A tyrosine on one of the target's helices marks this binding site, alongside a phenylalanine, several leucines and a loop bearing lysine and proline. The target was a HAD family hydrolase from Pedobacter sp., possibly a single domain of it, and the binder was a 72-residue miniprotein.

Target sequence: METAQYLHKYNSFIFEFDDVLYPEKDYFLQVYYLFAQFIEYAEQRDATELLAFMKSDFDSHGHEGIFDRTMFHFNLDEKYRVNFDLLMQNVKLPLKLLLFDGLMRFLQSIAEAGKQIFLMLSGDPVMQLNKIRQTEWNGLEVHLIVYFTEEFGEQSTEANLFTIMGKHGAKAIETLFVGHPSQAILINPSSGINYLEANKLLA

Starting binder: MLRVTNKKMTKSDFEEFVKSYDGYDEDIDVSELPDGDYLVNIFEYEEDGVKVVDFQLMNKDTPGIYNFVIRQ

The two are predicted to dock like this:
Amino acid sequence: METAQYLHKYNSFIFEFDDVLYPEKDYFLQVYYLFAQFIEYAEQRDATELLAFMKSDFDSHGHEGIFDRTMFHFNLDEKYRVNFDLLMQNVKLPLKLLLFDGLMRFLQSIAEAGKQIFLMLSGDPVMQLNKIRQTEWNGLEVHLIVYFTEEFGEQSTEANLFTIMGKHGAKAIETLFVGHPSQAILINPSSGINYLEANKLLA
Amino acid sequence: MLRVTNKKMTKSDFEEFVKSYDGYDEDIDVSELPDGDYLVNIFEYEEDGVKVVDFQLMNKDTPGIYNFVIRQ
Repeated sequence: METAQYLHKYNSFIFEFDDVLYPEKDYFLQVYYLFAQFIEYAEQRDATELLAFMKSDFDSHGHEGIFDRTMFHFNLDEKYRVNFDLLMQNVKLPLKLLLFDGLMRFLQSIAEAGKQIFLMLSGDPVMQLNKIRQTEWNGLEVHLIVYFTEEFGEQSTEANLFTIMGKHGAKAIETLFVGHPSQAILINPSSGINYLEANKLLA
Repeated sequence: MLRVTNKKMTKSDFEEFVKSYDGYDEDIDVSELPDGDYLVNIFEYEEDGVKVVDFQLMNKDTPGIYNFVIRQ
């Protein structure tokens, strides 16, 4: 994969995290595994059956609403939502999160060039910090500056990116945003933002 | 190699249980752990040649996740 063109052209790099640097499924499935073990403890139910349902349901419907669908399917008490949410925020992962190889190598090359690396994380800062703490960074962590967009208030992706650039004096023309494919329709071509879909770095 | 197991035990049984591990440090403080029955998830692995045991405790009757670590 040829990344030299990006290193030459840009001085600042802003990365999204979930499904950009690593597969977010790797976090969710480990939470589901531990939640299934917890329900077996609490209700003497078969954890294997519950986990199998959650895996299949995630594949069909994604993470959003999975507790409700699981609770309905197994007739679980609503009270276990608290335990599920606590695991989502604070779980000790059986396996560290691993970066996609292509993204790890690109991040390493940016750090070696002495250029700026920012992470831009959306969603719950507690959960996102828990993910970061349990990611294998291979020494990159000292080169990263992390922002949680929830702390910026309700803003567009474009506004969040300009907020980060403004805090560091980074010019838009010298900044590359490496983001989730869904951002392609949200980034106005006339905004001045240089956007690269992370999937193009996975090959 | 990561090894993950789980056990059910009371707070006092957990206190005694952790003492059986090589590298147990009396500075492990369970005072914040409420009395009760727990699911104890036990994560055993190696990190930089050091054996590590992580304990993650949950109770169905009180909210909370409690973590303890032994480095062997």

All structures and outcomes here were computed from predicted interfaces, and none was measured. Every swap was made in the binder, and each mutant was compared with the reference, the best design up to that point.

## Mutant 1: Gln56Asp

Gln56, on the binder's third strand, lay against target Lys92 and hydrogen-bonded to its backbone. Aspartate was predicted to be tolerated, with no net change, and the reference stayed. The shorter side chain scarcely reached Lys92, and some packing was lost elsewhere. A new salt bridge from binder Asp61 to target Lys79 may have compensated.

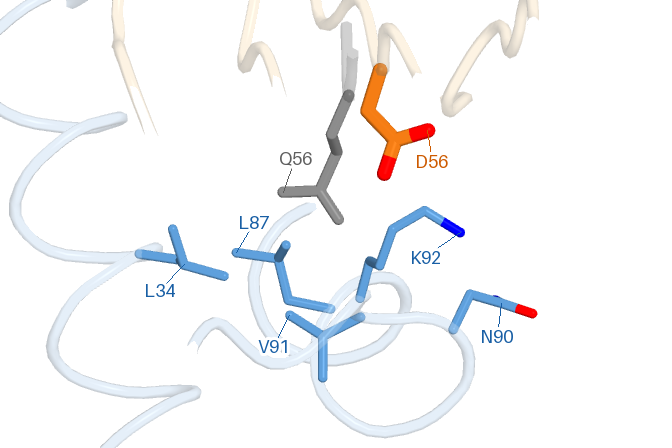
Gln56Asp near target Asn90, Val91 and Lys92, with the old side chain gray, the new one orange and target residues blue. Dashes in these pictures mark polar contacts in a single prediction; some don't hold up in repeat predictions, and the text doesn't count them.

## Mutant 2: Leu2Met and Lys60Val

Both positions lay in loops. Leu2 touched target Pro94 and Leu95, while Lys60 rested on target Phe38, Tyr41 and Ala42 and hydrogen-bonded to Tyr41 through its backbone. The calculation disfavored the pair. Met2 kept only Pro94, Val60 lost Phe38, and the backbone bonds from binder positions 37 and 60 to Tyr41 disappeared. A looser hold on that tyrosine was a plausible cause, though neither swap was tested alone.

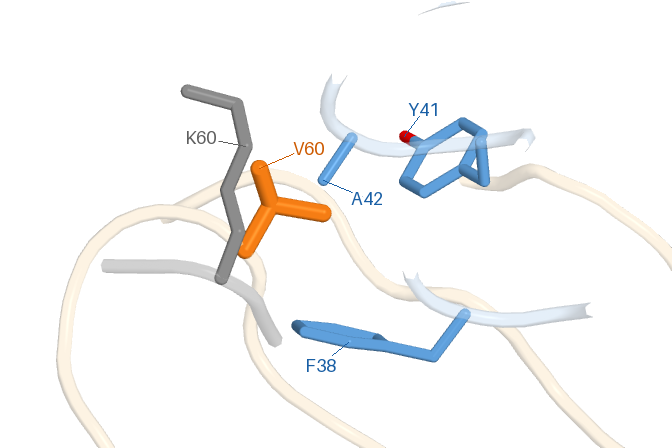
Lys60Val beside target Phe38, Tyr41 and Ala42.

## Mutant 3: Asp54Glu

Asp54, on the third strand, packed against target Lys92 and formed a salt bridge with it. Glutamate was predicted to be advantageous, and this mutant became the reference. Both interactions persisted, although binder Phe43 lost touch with target Leu34. The extra methylene may have allowed a more comfortable fit along the lysine.

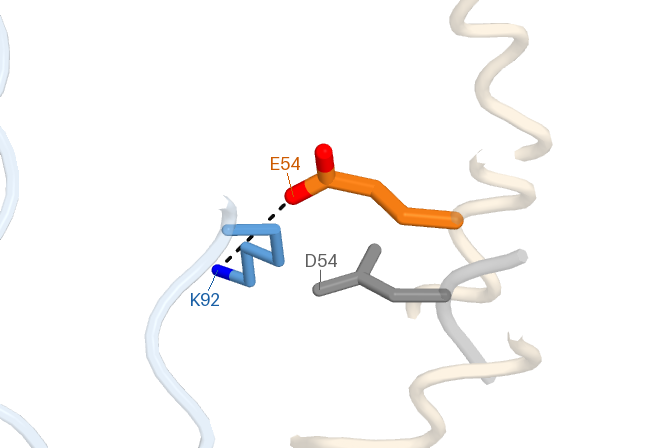
Asp54Glu with target Lys92.

## Mutant 4: Asn59Thr and Asp61Lys

In the loop after the third strand, Asn59 grazed target Phe38, Tyr41 and Asn83, and Asp61 paired with target Lys79. These swaps were disfavored by the calculation. Thr59 gained a hydrogen bond to Tyr41, but Lys61 found no stable partner, and first-strand contacts shifted. Placing a positive charge near Lys79 may have contributed.

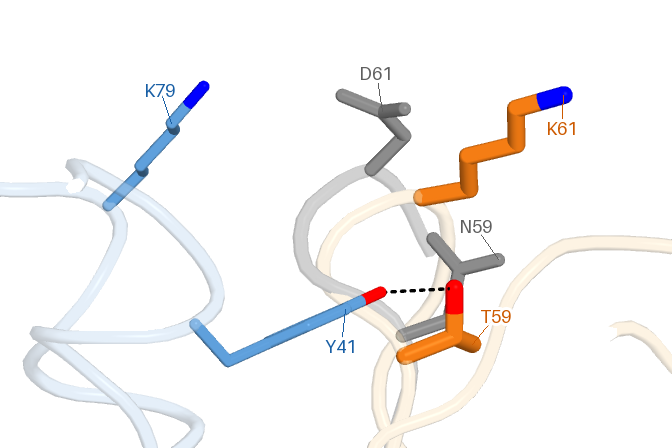
Asn59Thr and Asp61Lys with target Tyr41 and Lys79.

## Mutant 5: Leu39Tyr

Leu39, on the second strand, sat against the rings of target Phe38 and Tyr41. Tyrosine was predicted to be severely damaging. No reliable binding arrangement emerged, perhaps because the space that suited leucine could not hold a larger, rigid ring.

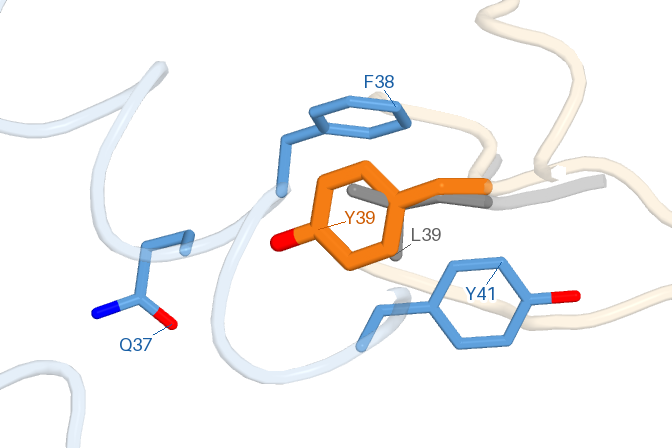
Leu39Tyr among target Gln37, Phe38 and Tyr41.

## Mutant 6: Met58Leu and Gly64Glu

Met58, on the third strand, contacted target Phe38 and Leu87, and the loop residue Gly64 brushed target Leu86. The calculation strongly disfavored this mutant. Both positions kept their partners, and binder Asn6 moved its hydrogen bond from target Gln37 to Tyr33, which hardly explained so large a penalty. Branching at 58 or lost glycine flexibility at 64 could have been responsible.

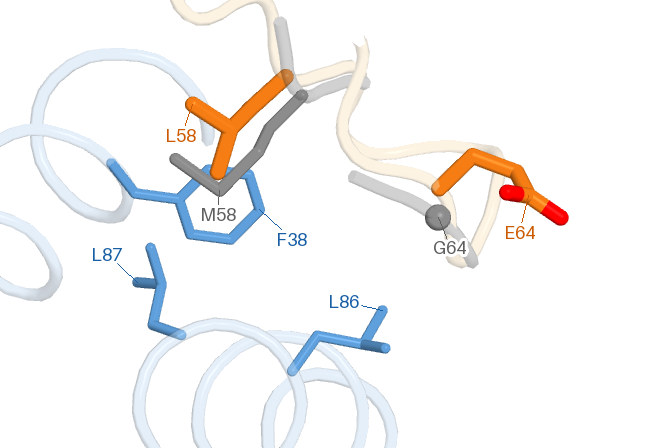
Met58Leu and Gly64Glu near target Phe38, Leu86 and Leu87.

## Mutant 7: Asp37Arg

The backbone of Asp37, on the second strand, hydrogen-bonded to target Tyr41. Arginine was predicted to be damaging. The bond survived, so the contacts offered no explanation.

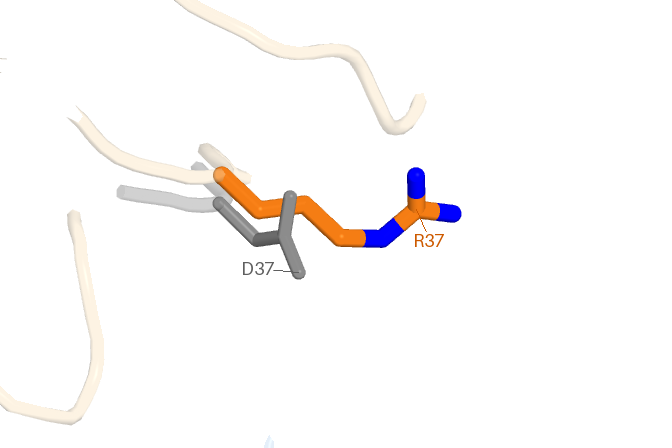
Asp37Arg, with no target residue near enough to be drawn.

## Mutant 8: Asn59Ile and Gly64Tyr

These loop residues made only glancing contact, Asn59 with target Phe38, Tyr41 and Asn83, and Gly64 with target Leu86. Together the swaps were heavily disfavored. The complex could not be modelled with confidence, and either bulky replacement might have distorted the loop.

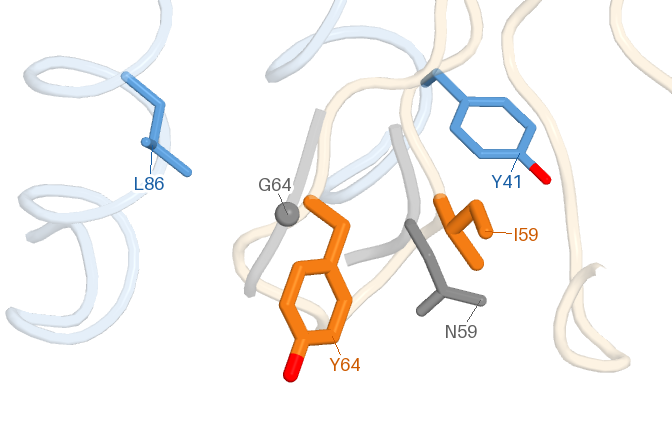
Asn59Ile and Gly64Tyr with target Tyr41 and Leu86.

## Mutant 9: Pro63Tyr

Pro63, in the same loop, rested on the helical residue Val82 of the target. The swap was predicted to be highly damaging, leaving the binder's placement uncertain. Proline restricts the backbone and takes little room, so tyrosine may have both loosened the loop and crowded the helix.

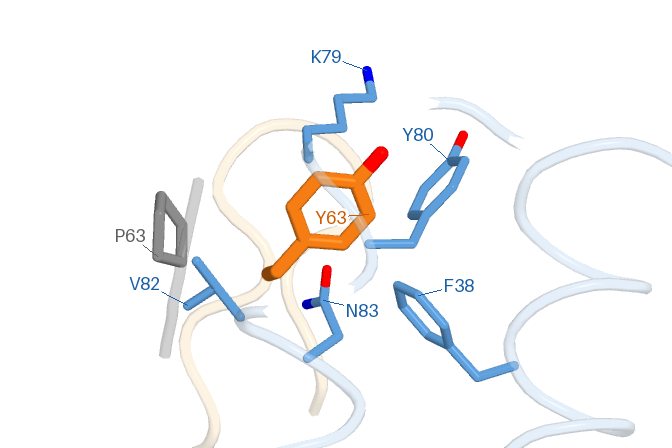
Pro63Tyr laid onto the earlier design's pose, near target Lys79, Tyr80, Val82 and Asn83.

## Mutant 10: Asp37Leu and Asn59His

Asp37 bonded to target Tyr41 through its backbone, and Asn59 lay at the fringe of the same ring. The calculation weighed heavily against the pair. No dependable complex was obtained, so there were no contacts to interpret, and the fault could not be assigned to either swap.

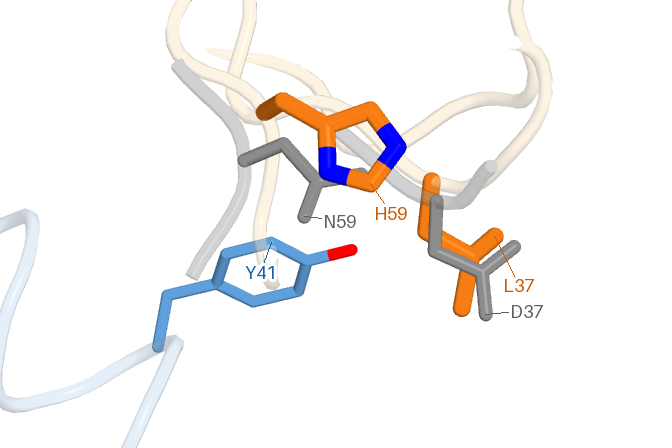
Asp37Leu and Asn59His with target Tyr41.

## Mutant 11: Lys60Arg

In the reference, Lys60 packed on target Tyr41 and Ala42, with its backbone bonded to the tyrosine. Arginine was disfavored by the calculation. It retained only the packing on Tyr41, and the backbone bonds from positions 37 and 60 both vanished, as in the valine-containing mutant. Lysine's slender, unbranched chain probably mattered beyond its charge.

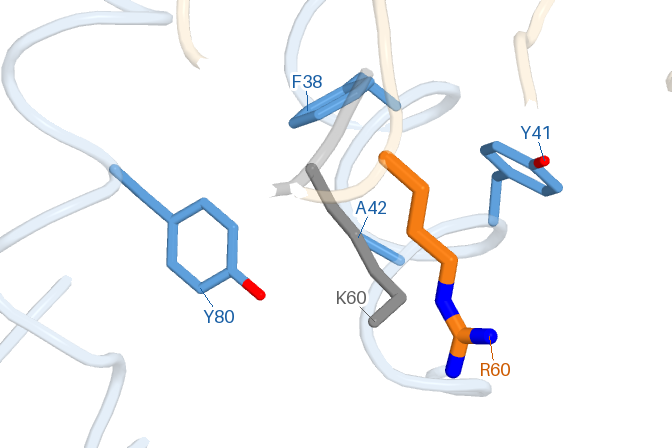
Lys60Arg near target Phe38, Tyr41, Ala42 and Tyr80.

## Mutant 12: Val4His

Val4, on the first strand, touched target Pro94. Histidine was predicted to be markedly advantageous and was carried forward in the new reference. Its ring packed instead on target Tyr33 and Leu34. A longer, flat side chain apparently reached a helical surface that valine had left uncovered.

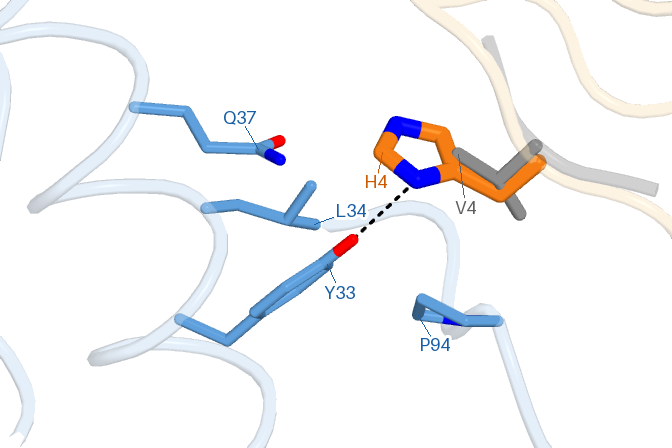
Val4His among target Tyr33, Leu34, Gln37 and Pro94.

## Mutant 13: Asn41Tyr

Binder Asn41, on the second strand, only skimmed target Leu34 and Gln37. The calculation was indifferent to this swap, and the reference was retained. The new ring packed on target Leu34 and Leu87 and hydrogen-bonded to the Leu34 backbone, while binder Met58 gained target Leu86. Binder Glu54, however, stopped packing on target Lys92, which may have offset the gains.

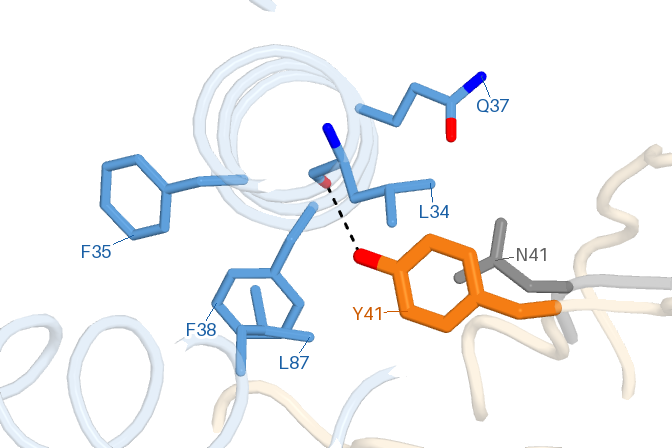
Binder Asn41Tyr near target Leu34, Gln37, Phe38 and Leu87.

## Mutant 14: Gly64Ile and Ile65Phe

Gly64 lay lightly against target Leu86, and its loop neighbor Ile65 packed on target Leu86 and Asn90. The combination was predicted to be damaging. Phe65 added target Leu87 and the loop made new backbone bonds to target Lys79 and Asn83, but Ile64 gained nothing and binder Phe43 left target Pro94. That loss, or strain from replacing glycine, may have outweighed the additions.

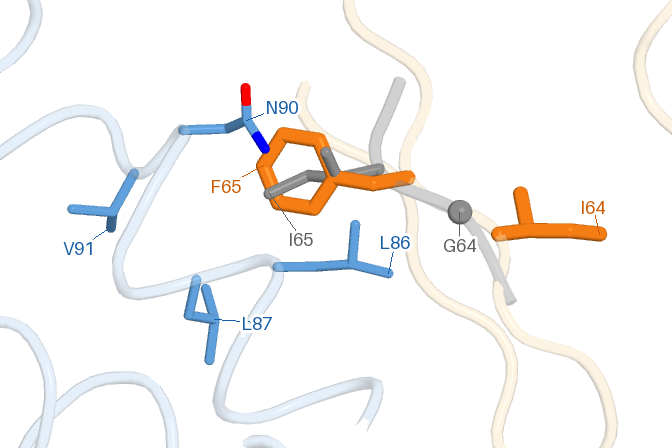
Gly64Ile and Ile65Phe beside target Leu86, Leu87, Asn90 and Val91.

## Mutant 15: Phe43Leu

Phe43, on the second strand, spanned Lys92 and Pro94 in the target's loop. Leucine was strongly disfavored. It kept Lys92 but missed Pro94, and binder Tyr45 no longer packed on Lys92. Despite some gains elsewhere, the smaller side chain seemed unable to replace a broad hydrophobic face.

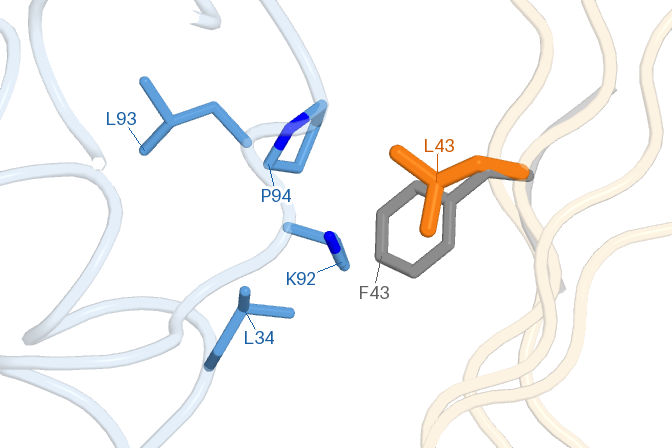
Phe43Leu with target Leu34, Lys92, Leu93 and Pro94.

## Mutant 16: Phe43His

The same phenylalanine, lying on target Lys92 and Pro94, was exchanged for histidine. Severe damage was predicted. His43 lost both partners and merely grazed target Leu93, while hydrogen bonds to target Gln37 and Tyr41 also disappeared. Taken with leucine, this suggested a need for a ring that was both large and nonpolar.

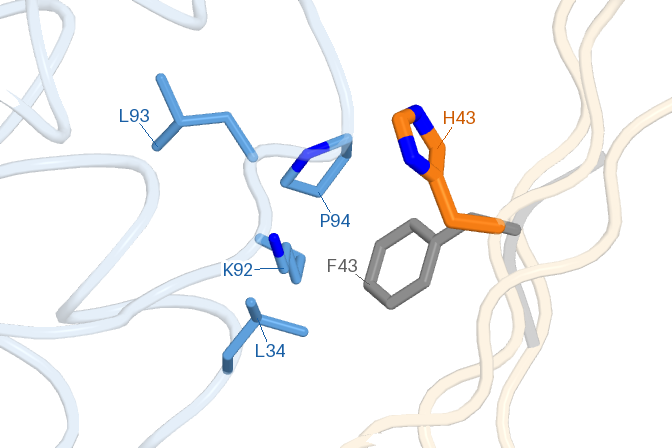
Phe43His with target Leu34, Lys92, Leu93 and Pro94.

## Mutant 17: Glu54Tyr and Asn59Ser

Glu54 packed and formed a salt bridge with target Lys92, while Asn59 skirted target Phe38, Tyr41 and Asn83. The calculation favored the pair, and it became the reference. Tyr54 kept the packing without the charge, and Ser59 remained peripheral. At target Lys79, a backbone bond from binder Lys60 replaced the Asp61 salt bridge. The ring may have covered the hydrocarbon chain of Lys92 well, or serine may have eased the loop, but their effects were not separated.

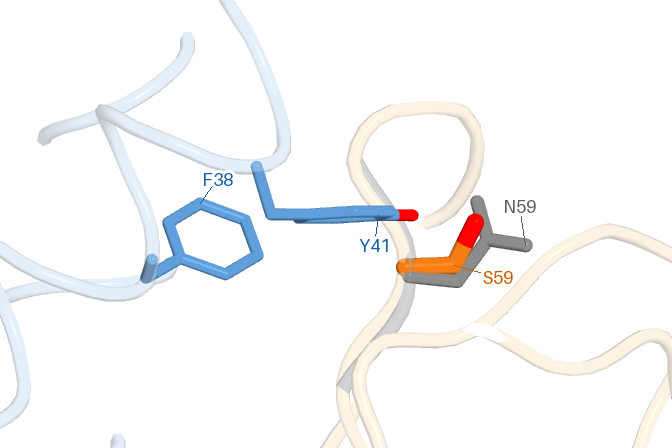
Asn59Ser beside target Phe38 and Tyr41.

## What the predictions favored

The best design overall carried Val4His, Asp54Tyr and Asn59Ser. It was strongly favored over the start, and its interface was predicted with confidence.

Final binder: MLRHTNKKMTKSDFEEFVKSYDGYDEDIDVSELPDGDYLVNIFEYEEDGVKVVYFQLMSKDTPGIYNFVIRQ

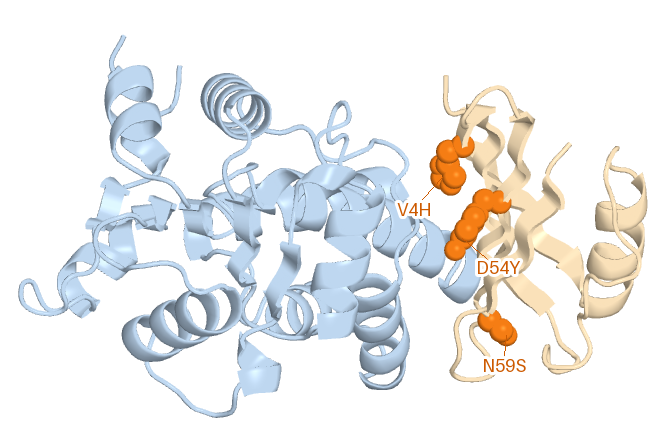
The final complex, with the target pale blue, the binder pale orange and side chains differing from the start shown as orange spheres.

On the target's helices, the predictions favored histidine at binder position 4, covering Tyr33 and Leu34 and, in the final model, hydrogen-bonding to Tyr33. Target Phe38 and Tyr41 were suited by aliphatic chains from binder Leu39, Met58 and Lys60, with backbone bonds from Asp37 and Lys60 securing the tyrosine. Binder Ile65 covered target Leu86 and Asn90.

At the target's loop, the predictions favored phenylalanine at 43 across Lys92 and Pro94, supported by binder Tyr45 and Gln56. Position 54 did well with a longer side chain along Lys92, and a salt bridge there was dispensable in the final combination.

The predictions argued against tyrosine at 39 or 63, a smaller or more polar residue at 43, and arginine at 37 or 60. Every mutant that replaced Gly64 was also disfavored, although each carried a second swap. Additional contacts alone did not ensure a better predicted interface.